# Side-chain replacements in a minibinder against L-rhamnose mutarotase

The target is L-rhamnose mutarotase.

Target sequence: MKRKAFLIESKPGLSEEYKKRHNPIWPELKQELKKHGVCNYSIFLHENSESLFGYFEVEDEALFEKLGESEVMQQWWGYMTEVLVCESDQSLKAKEEMLSEVFHLD

Starting binder: SEFLMQLRRALSIQRFLLRNTGDPEFFRRSFARLNRIYNNLEAEVAADPNATDEMRELIRQLRALMERLDVIRREIDSQ

The predicted pose of the binder on its target:
């Protein structure tokens, strides 16, 4: 099991819409994530900065990497650019920073 | 490559928009944005002396879907 974490930011004032779009996420996106071995997925909001911290685990790195080829996943990324900070107005996926693990306790 | 992934992602989002015509305001915003992105991608491929057949084929597919989306946009605008 591999642990992964990322940092993204909602656009100013759009963290509530971000939350709404995840509650619930698309049923087909949920199915795609589980099919690709994603589990223990939580996203946390820091209200003051509107930063969002995602944590998830993957059972199989090679299987997880195929998620990037999923049409549903790509459609979701594009859909979410409306509420997330992107590199530019040409972006089809939000600006995302993968975080390094500095501590783990079983 | 990163650029091929961008082309494929744009195509996937066009297909999403073809199925999501029930909110006219969302459709118009998304169409305008996808059209700008398509124009930039097309110009980049057209200017690239090393553009691959795969890149050119993806641009043809993007163009075809932009045309279909534009038909829908005009229909929405005429209502």
């Amino acid at each position: 099991m591999k642990r992964k974490a990322f940092l993204i930011e909602s656009k100013p004032g759009l963290s509530e819409e971000y939350k709404k779009r995840h509650n619930p996420i698309w049923p087909e996106l949920k199915q795609e994530l589980k099919k690709h071995g994603v589990c223990n997925y939580s996203i946390f909001l820091h209200e003051n900065s509107e930063s969002l911290f995602g944590y998830f685990e993957v059972e199989d790195e090679a299987l997880f990497e195929k998620l990037g080829e999923s049409e549903v996943m790509q459609q979701w990324w594009g859909y979410m650019t409306e509420v997330l900070v992107c590199e530019s107005d040409q972006s089809l996926k939000a600006k995302e920073e993968m975080l390094s693990e500095v501590f783990h306790l079983d | 490559s990163e650029f091929l992934m961008q082309l494929r992602r744009a195509l996937s989002i066009q297909r999403f928009l073809l199925r999501n015509t029930g909110d006219p305001e969302f459709f118009r915003r998304s169409f305008a944005r996808l059209n700008r992105i398509y124009n930039n991608l097309e110009a980049e491929v057209a200017a690239d002396p090393n553009a691959t057949d795969e890149m050119r084929e993806l641009i043809r597919q993007l163009r075809a879907l932009m045309e279909r989306l534009d038909v829908i946009r005009r229909e929405i605008d005429s209502q």

All structures and outcomes described here are model predictions, untested by experiment.

## Arg36Phe

The starting binder is the first parent sequence. Its Arg36, on helix 2, only grazes target Asp89 and Gln90. Computationally, the binder carrying Arg36Phe binds far less well than the parent sequence. The model finds no reliable placement for it, so the cause is unclear, though an aromatic ring may suit this polar loop poorly.

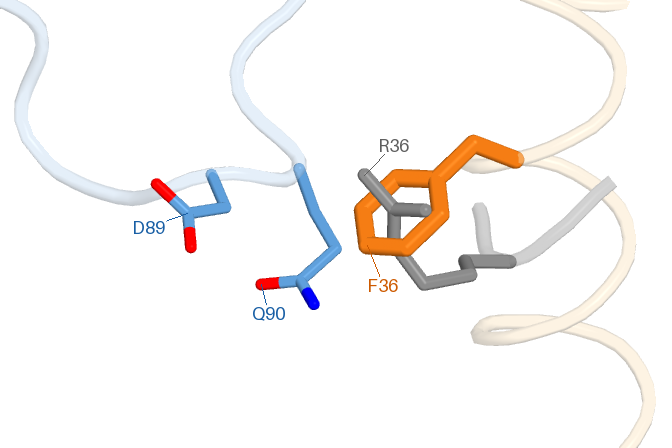
Arg36Phe beside target Asp89 and Gln90, with the old side chain gray, the new one orange and target residues blue. The close-ups each come from a single predicted structure, whose polar contacts are dashed; the text counts only contacts that most of the models share.

## Arg15Lys

Binder Arg15, on helix 1, forms a salt bridge with target Glu71. Built from the parent sequence, the Arg15Lys variant is predicted to be much the weaker binder. Its docking is uncertain. Lysine keeps the positive charge, so charge alone appears insufficient in this background.

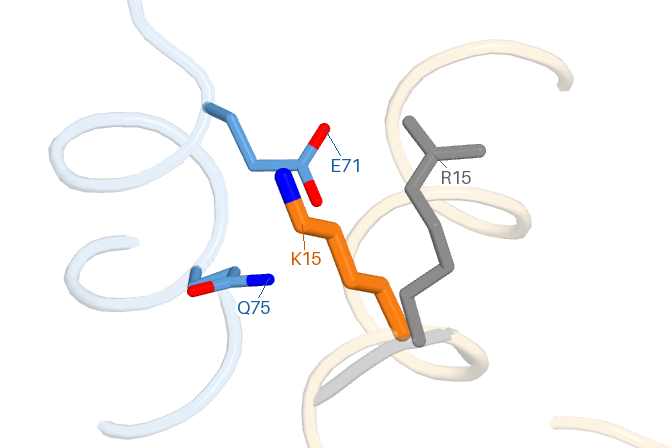
Arg15Lys overlaid on the parent's pose, near target Glu71 and Gln75.

## Arg9Ile

On binder helix 1, Arg9 lies against target Gln74, Trp77 and Leu92. In the model, Arg9Ile outperforms the parent sequence by a wide margin and is carried forward.

Ile9 keeps the contacts with Gln74 and Leu92 but gives up Trp77. Binder Ala10 now meets target Leu92, and binder Ser12 settles against Gln74. A compact hydrophobic side chain probably lets the helix sit more snugly, without the cost of partly burying a charge.

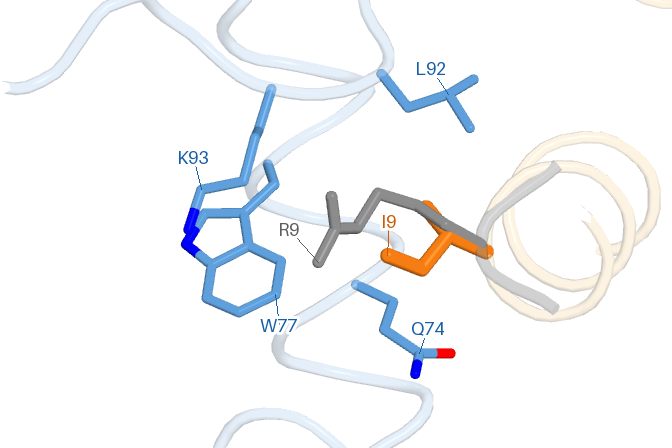
Arg9Ile among target Gln74, Trp77, Leu92 and Lys93.

## Glu67Arg

Binder Glu67, on helix 3, has no lasting contact with the target. With Glu67Arg, predicted binding holds roughly steady, and the parent sequence is retained. Arginine finds no partner either, which likely explains why reversing the charge matters so little.

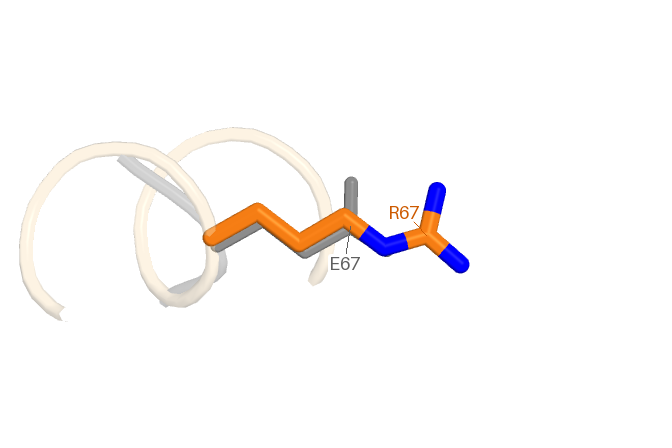
Glu67Arg, with no target residue near enough to draw.

## Arg15Asp

This replacement puts an acid where binder Arg15 pairs with target Glu71. Carrying Arg15Asp, the binder is severely impaired in predicted binding relative to the parent sequence. No dependable complex emerges. Aspartate cannot form the salt bridge and may repel Glu71.

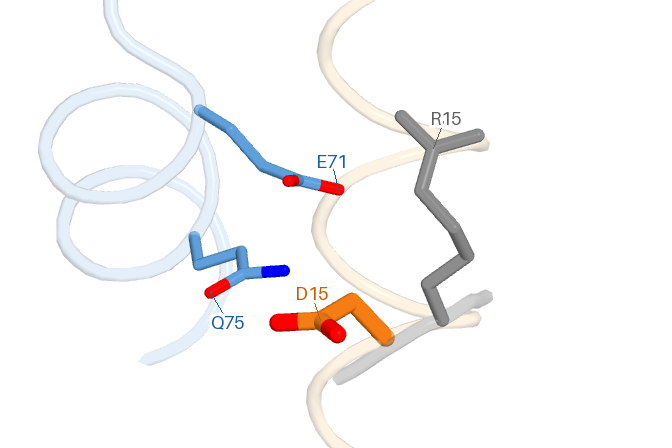
Arg15Asp superimposed on the parent's pose, beside target Glu71 and Gln75.

## Met5Arg

Binder Met5, on helix 1, brushes target Gly68, Glu69 and Gln74. Computationally, Met5Arg compares very unfavorably with the parent sequence. The binding geometry is unresolved, and methionine's faint contacts do not explain so large a loss.

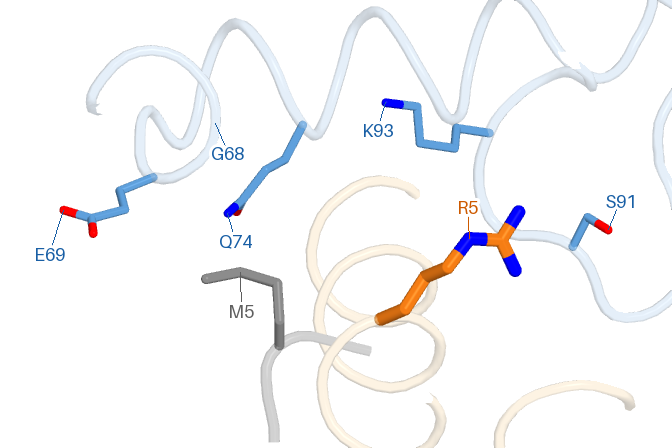
Met5Arg overlaid on the parent's pose, near target Gly68, Glu69 and Gln74.

## Asn40His

On binder helix 2, Asn40 rests against target Gln90. The Asn40His variant is predicted to be a far weaker binder than the parent sequence.

His40 still touches Gln90 and even adds a hydrogen bond to it. Elsewhere, however, binder Ala10 loses target Leu92, and binder Arg29 approaches the like-charged target Arg21. These shifts may outweigh the local gain, so a new bond is best judged alongside the whole interface.

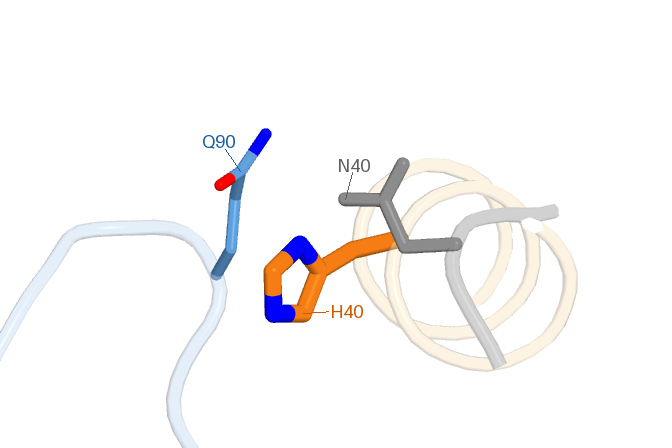
Asn40His next to target Gln90.

## Ala10Asp

Binder Ala10, on helix 1, touches target Leu92. In the model, Ala10Asp greatly underperforms the parent sequence. Asp10 scarcely reaches the leucine, and its short, charged side chain is probably a poor neighbor for that hydrophobic residue.

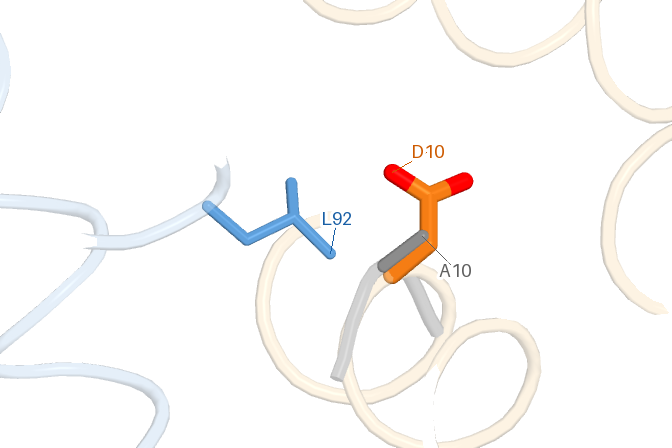
Ala10Asp beside target Leu92.

## Phe16Arg

The ring of binder Phe16, on helix 1, nestles among target Trp26, Gln75 and Tyr79. With Phe16Arg, predicted binding weakens sharply. The model cannot place this variant with confidence. A flexible, charged side chain presumably fails to reproduce the ring's fit against this largely aromatic patch.

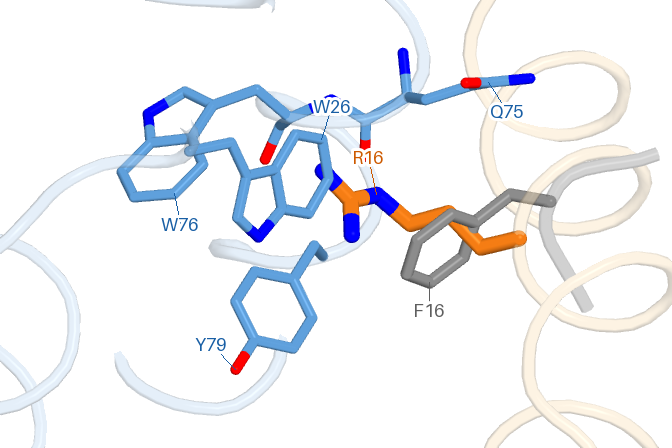
Arg replacing Phe16, overlaid on the parent's pose among target Trp26, Gln75, Trp76 and Tyr79.

## Phe16Leu

Here leucine replaces the binder ring that contacts target Trp26, Gln75 and Tyr79. Carrying Phe16Leu, the binder is predicted to be heavily impaired relative to the parent sequence. Its position on the target is uncertain. Hydrophobicity alone seems inadequate, suggesting that the ring's size or flatness matters.

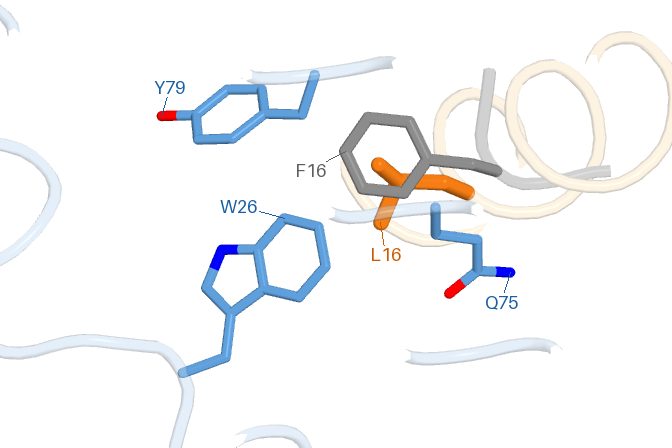
Phe16Leu with target Trp26, Gln75 and Tyr79.

## Ala10Glu

This variant has glutamate where binder Ala10 meets target Leu92. Computationally, Ala10Glu binds comparably to the parent sequence, and it is not adopted.

Glu10 maintains the Leu92 contact. Its extra methylene, relative to aspartate, may supply nonpolar surface while holding the charge farther away. Negative charge alone therefore seems not to explain the aspartate result.

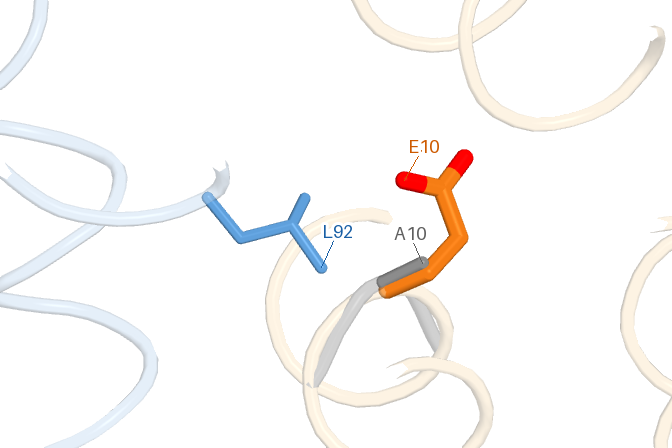
Ala10Glu beside target Leu92.

## Arg33Ile

From binder helix 2, Arg33 hydrogen-bonds to target Thr81 and the backbone of Ser91. The Arg33Ile variant is expected to bind much more weakly than the parent sequence. Ile33 makes neither bond and only skims target Asp89. The site apparently calls for arginine's reach and hydrogen-bond donors.

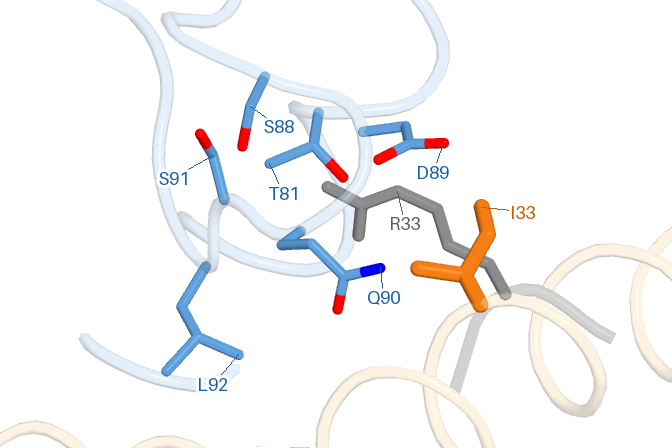
Arg33Ile near target Thr81, Asp89 and Ser91.

## Phe16Lys

Lysine now takes the place of binder Phe16, which sits against target Trp26, Gln75 and Tyr79. In the model, Phe16Lys falls far short of the parent sequence. No convincing arrangement is found. As with arginine and leucine, losing the ring is the likely cause.

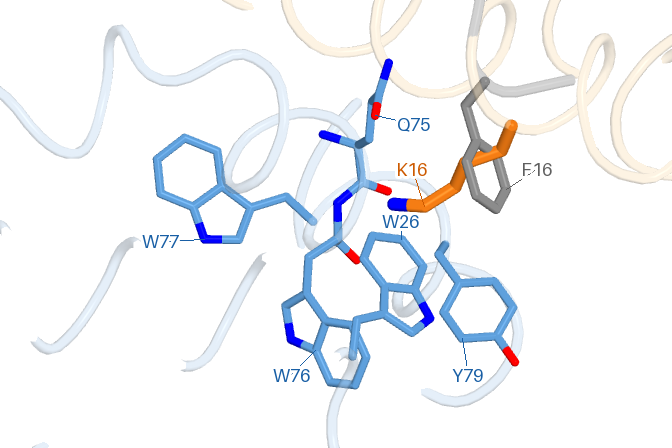
Phe16Lys superimposed on the parent's pose, near target Trp26, Gln75 and Tyr79.

## Arg15His

Histidine replaces binder Arg15, the salt-bridge partner of target Glu71. With Arg15His, predicted binding weakens, though less drastically than with aspartate. His15 makes only glancing contact with target Glu71 and Gln75. Shorter and mostly neutral, it probably cannot sustain the ion pair.

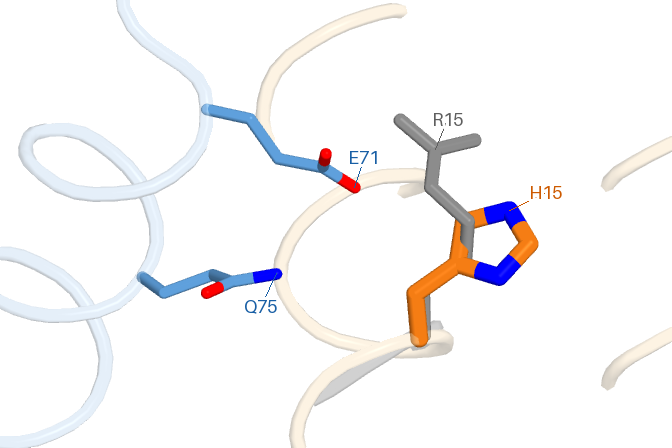
Arg15His beside target Glu71 and Gln75.

## Ile13Gln

Binder Ile13, on helix 1, lies against target Gly78 and Leu92. Carrying Ile13Gln, the binder is improved in predicted binding and becomes the parent sequence.

Gln13 keeps the Gly78 contact and hydrogen-bonds to the backbones of target Gln74 and Leu92. Binder Ser12 gains a bond to the backbone of target Glu71, while binder Arg36 settles against target Asp89 and bonds to its backbone. Binder Ala10 loses its Leu92 contact. The amide plausibly helps by bridging the target's helix and loop through backbone groups that isoleucine's side chain cannot bond to.

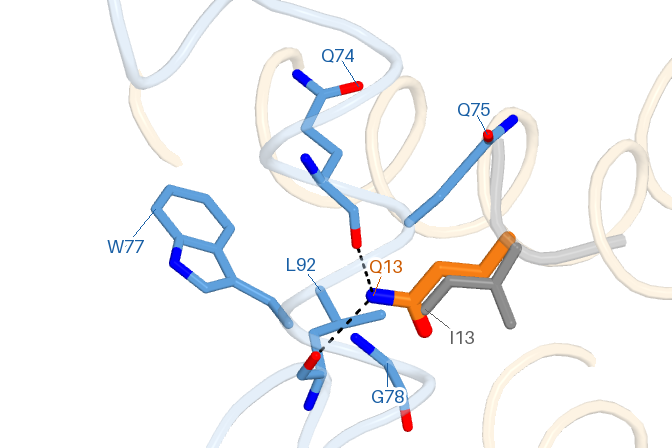
Ile13Gln among target Gln74, Gly78 and Leu92.

## Phe16Met

Binder Phe16 still contacts target Trp26, Gln75 and Tyr79. Computationally, the binder carrying Phe16Met binds far less favorably than the parent sequence. The modelled complex is unreliable. Methionine is nonpolar and adaptable, yet it too seems unable to stand in for a flat ring.

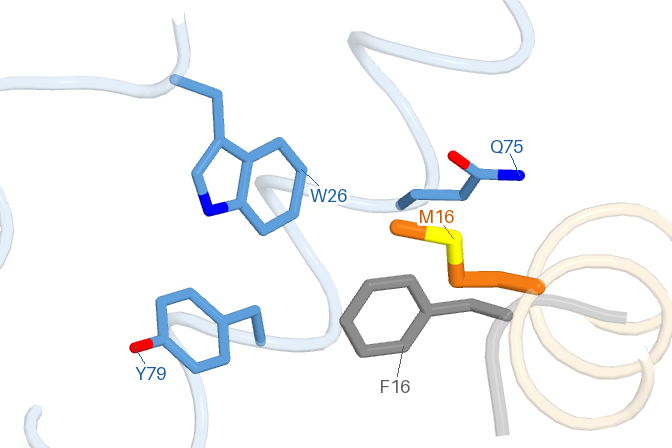
Phe16Met with target Trp26, Gln75 and Tyr79.

## Arg15Lys in the Arg9Ile + Ile13Gln background

Binder Arg15 pairs with target Glu71 in this parent sequence too. The Arg15Lys variant is predicted to be neither appreciably stronger nor weaker, and arginine stays.

Lys15 preserves the salt bridge, and binder Ser12 gains a hydrogen bond to target Gln75. The same replacement is very costly in the starting binder, so the contacts added since may make the interface more tolerant.

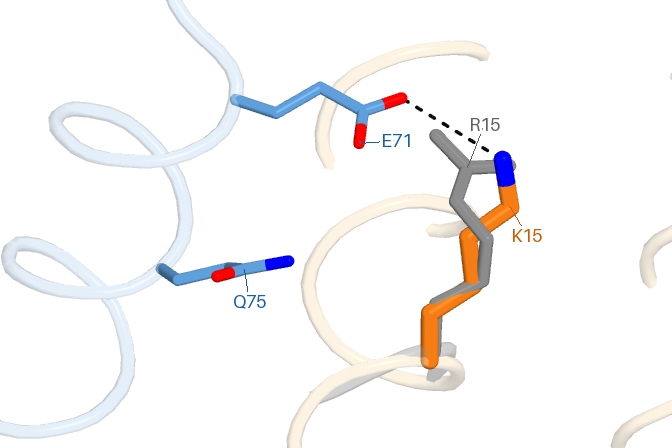
Arg15Lys beside target Glu71 and Gln75.

## Ile37Leu

On binder helix 2, Ile37 rests against target Gln90 and Leu92. In the model, Ile37Leu substantially underperforms the parent sequence.

Leu37 retains only Leu92. Binder Arg36 loses its bond to the backbone of target Asp89, although binder Ser12 gains packing against target Glu71. Moving the side chain's branch point likely disturbs the fit along the target loop.

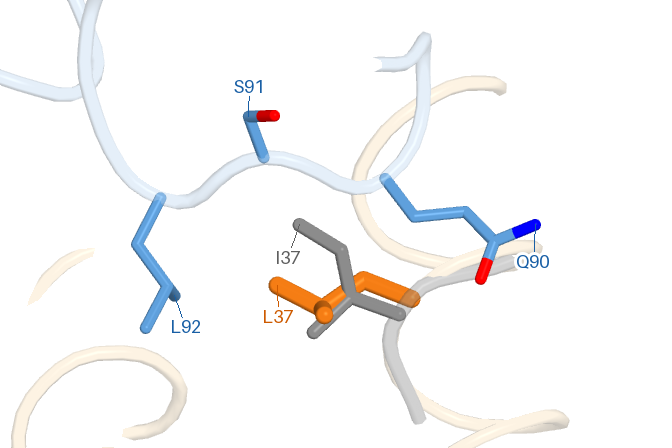
Ile37Leu against target Gln90, Ser91 and Leu92.

## Final design

The best design carries Arg9Ile + Ile13Gln. Its interface is confidently modelled, and its predicted binding is far better than that of the starting binder.

Final sequence: SEFLMQLRIALSQQRFLLRNTGDPEFFRRSFARLNRIYNNLEAEVAADPNATDEMRELIRQLRALMERLDVIRREIDSQ

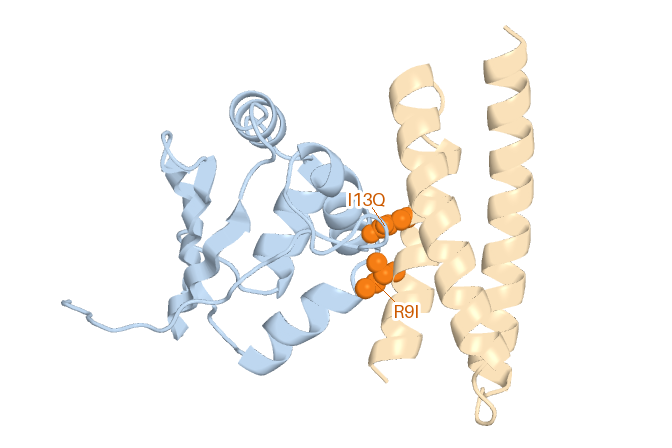
The final complex, with the target pale blue, the binder pale orange and the Arg9Ile + Ile13Gln side chains as orange spheres.

## What this target wants from a binder

On binder helix 1, the predictions favor a compact hydrophobic residue at position 9 against target Gln74 and Leu92, glutamine at 13 to bond to the target backbone, and phenylalanine at 16 against target Trp26 and Tyr79. Position 15 does best with a long, positive side chain facing target Glu71, with arginine more dependable than lysine.

On helix 2, they favor arginine at 33 for target Thr81 and Ser91, arginine at 36 for Asp89, isoleucine at 37 for Gln90 and Leu92, and asparagine at 40 for Gln90. Binder Gln6, Ser12, Arg19, Phe26 and Arg29 also contact the target, but no variant tests them.

The predictions argue against removing the ring at binder position 16, losing the positive charge at 15, or placing arginine at 5 or aspartate at 10. Even a conservative replacement such as Ile37Leu can be costly, so side-chain shape deserves as much attention as chemical class.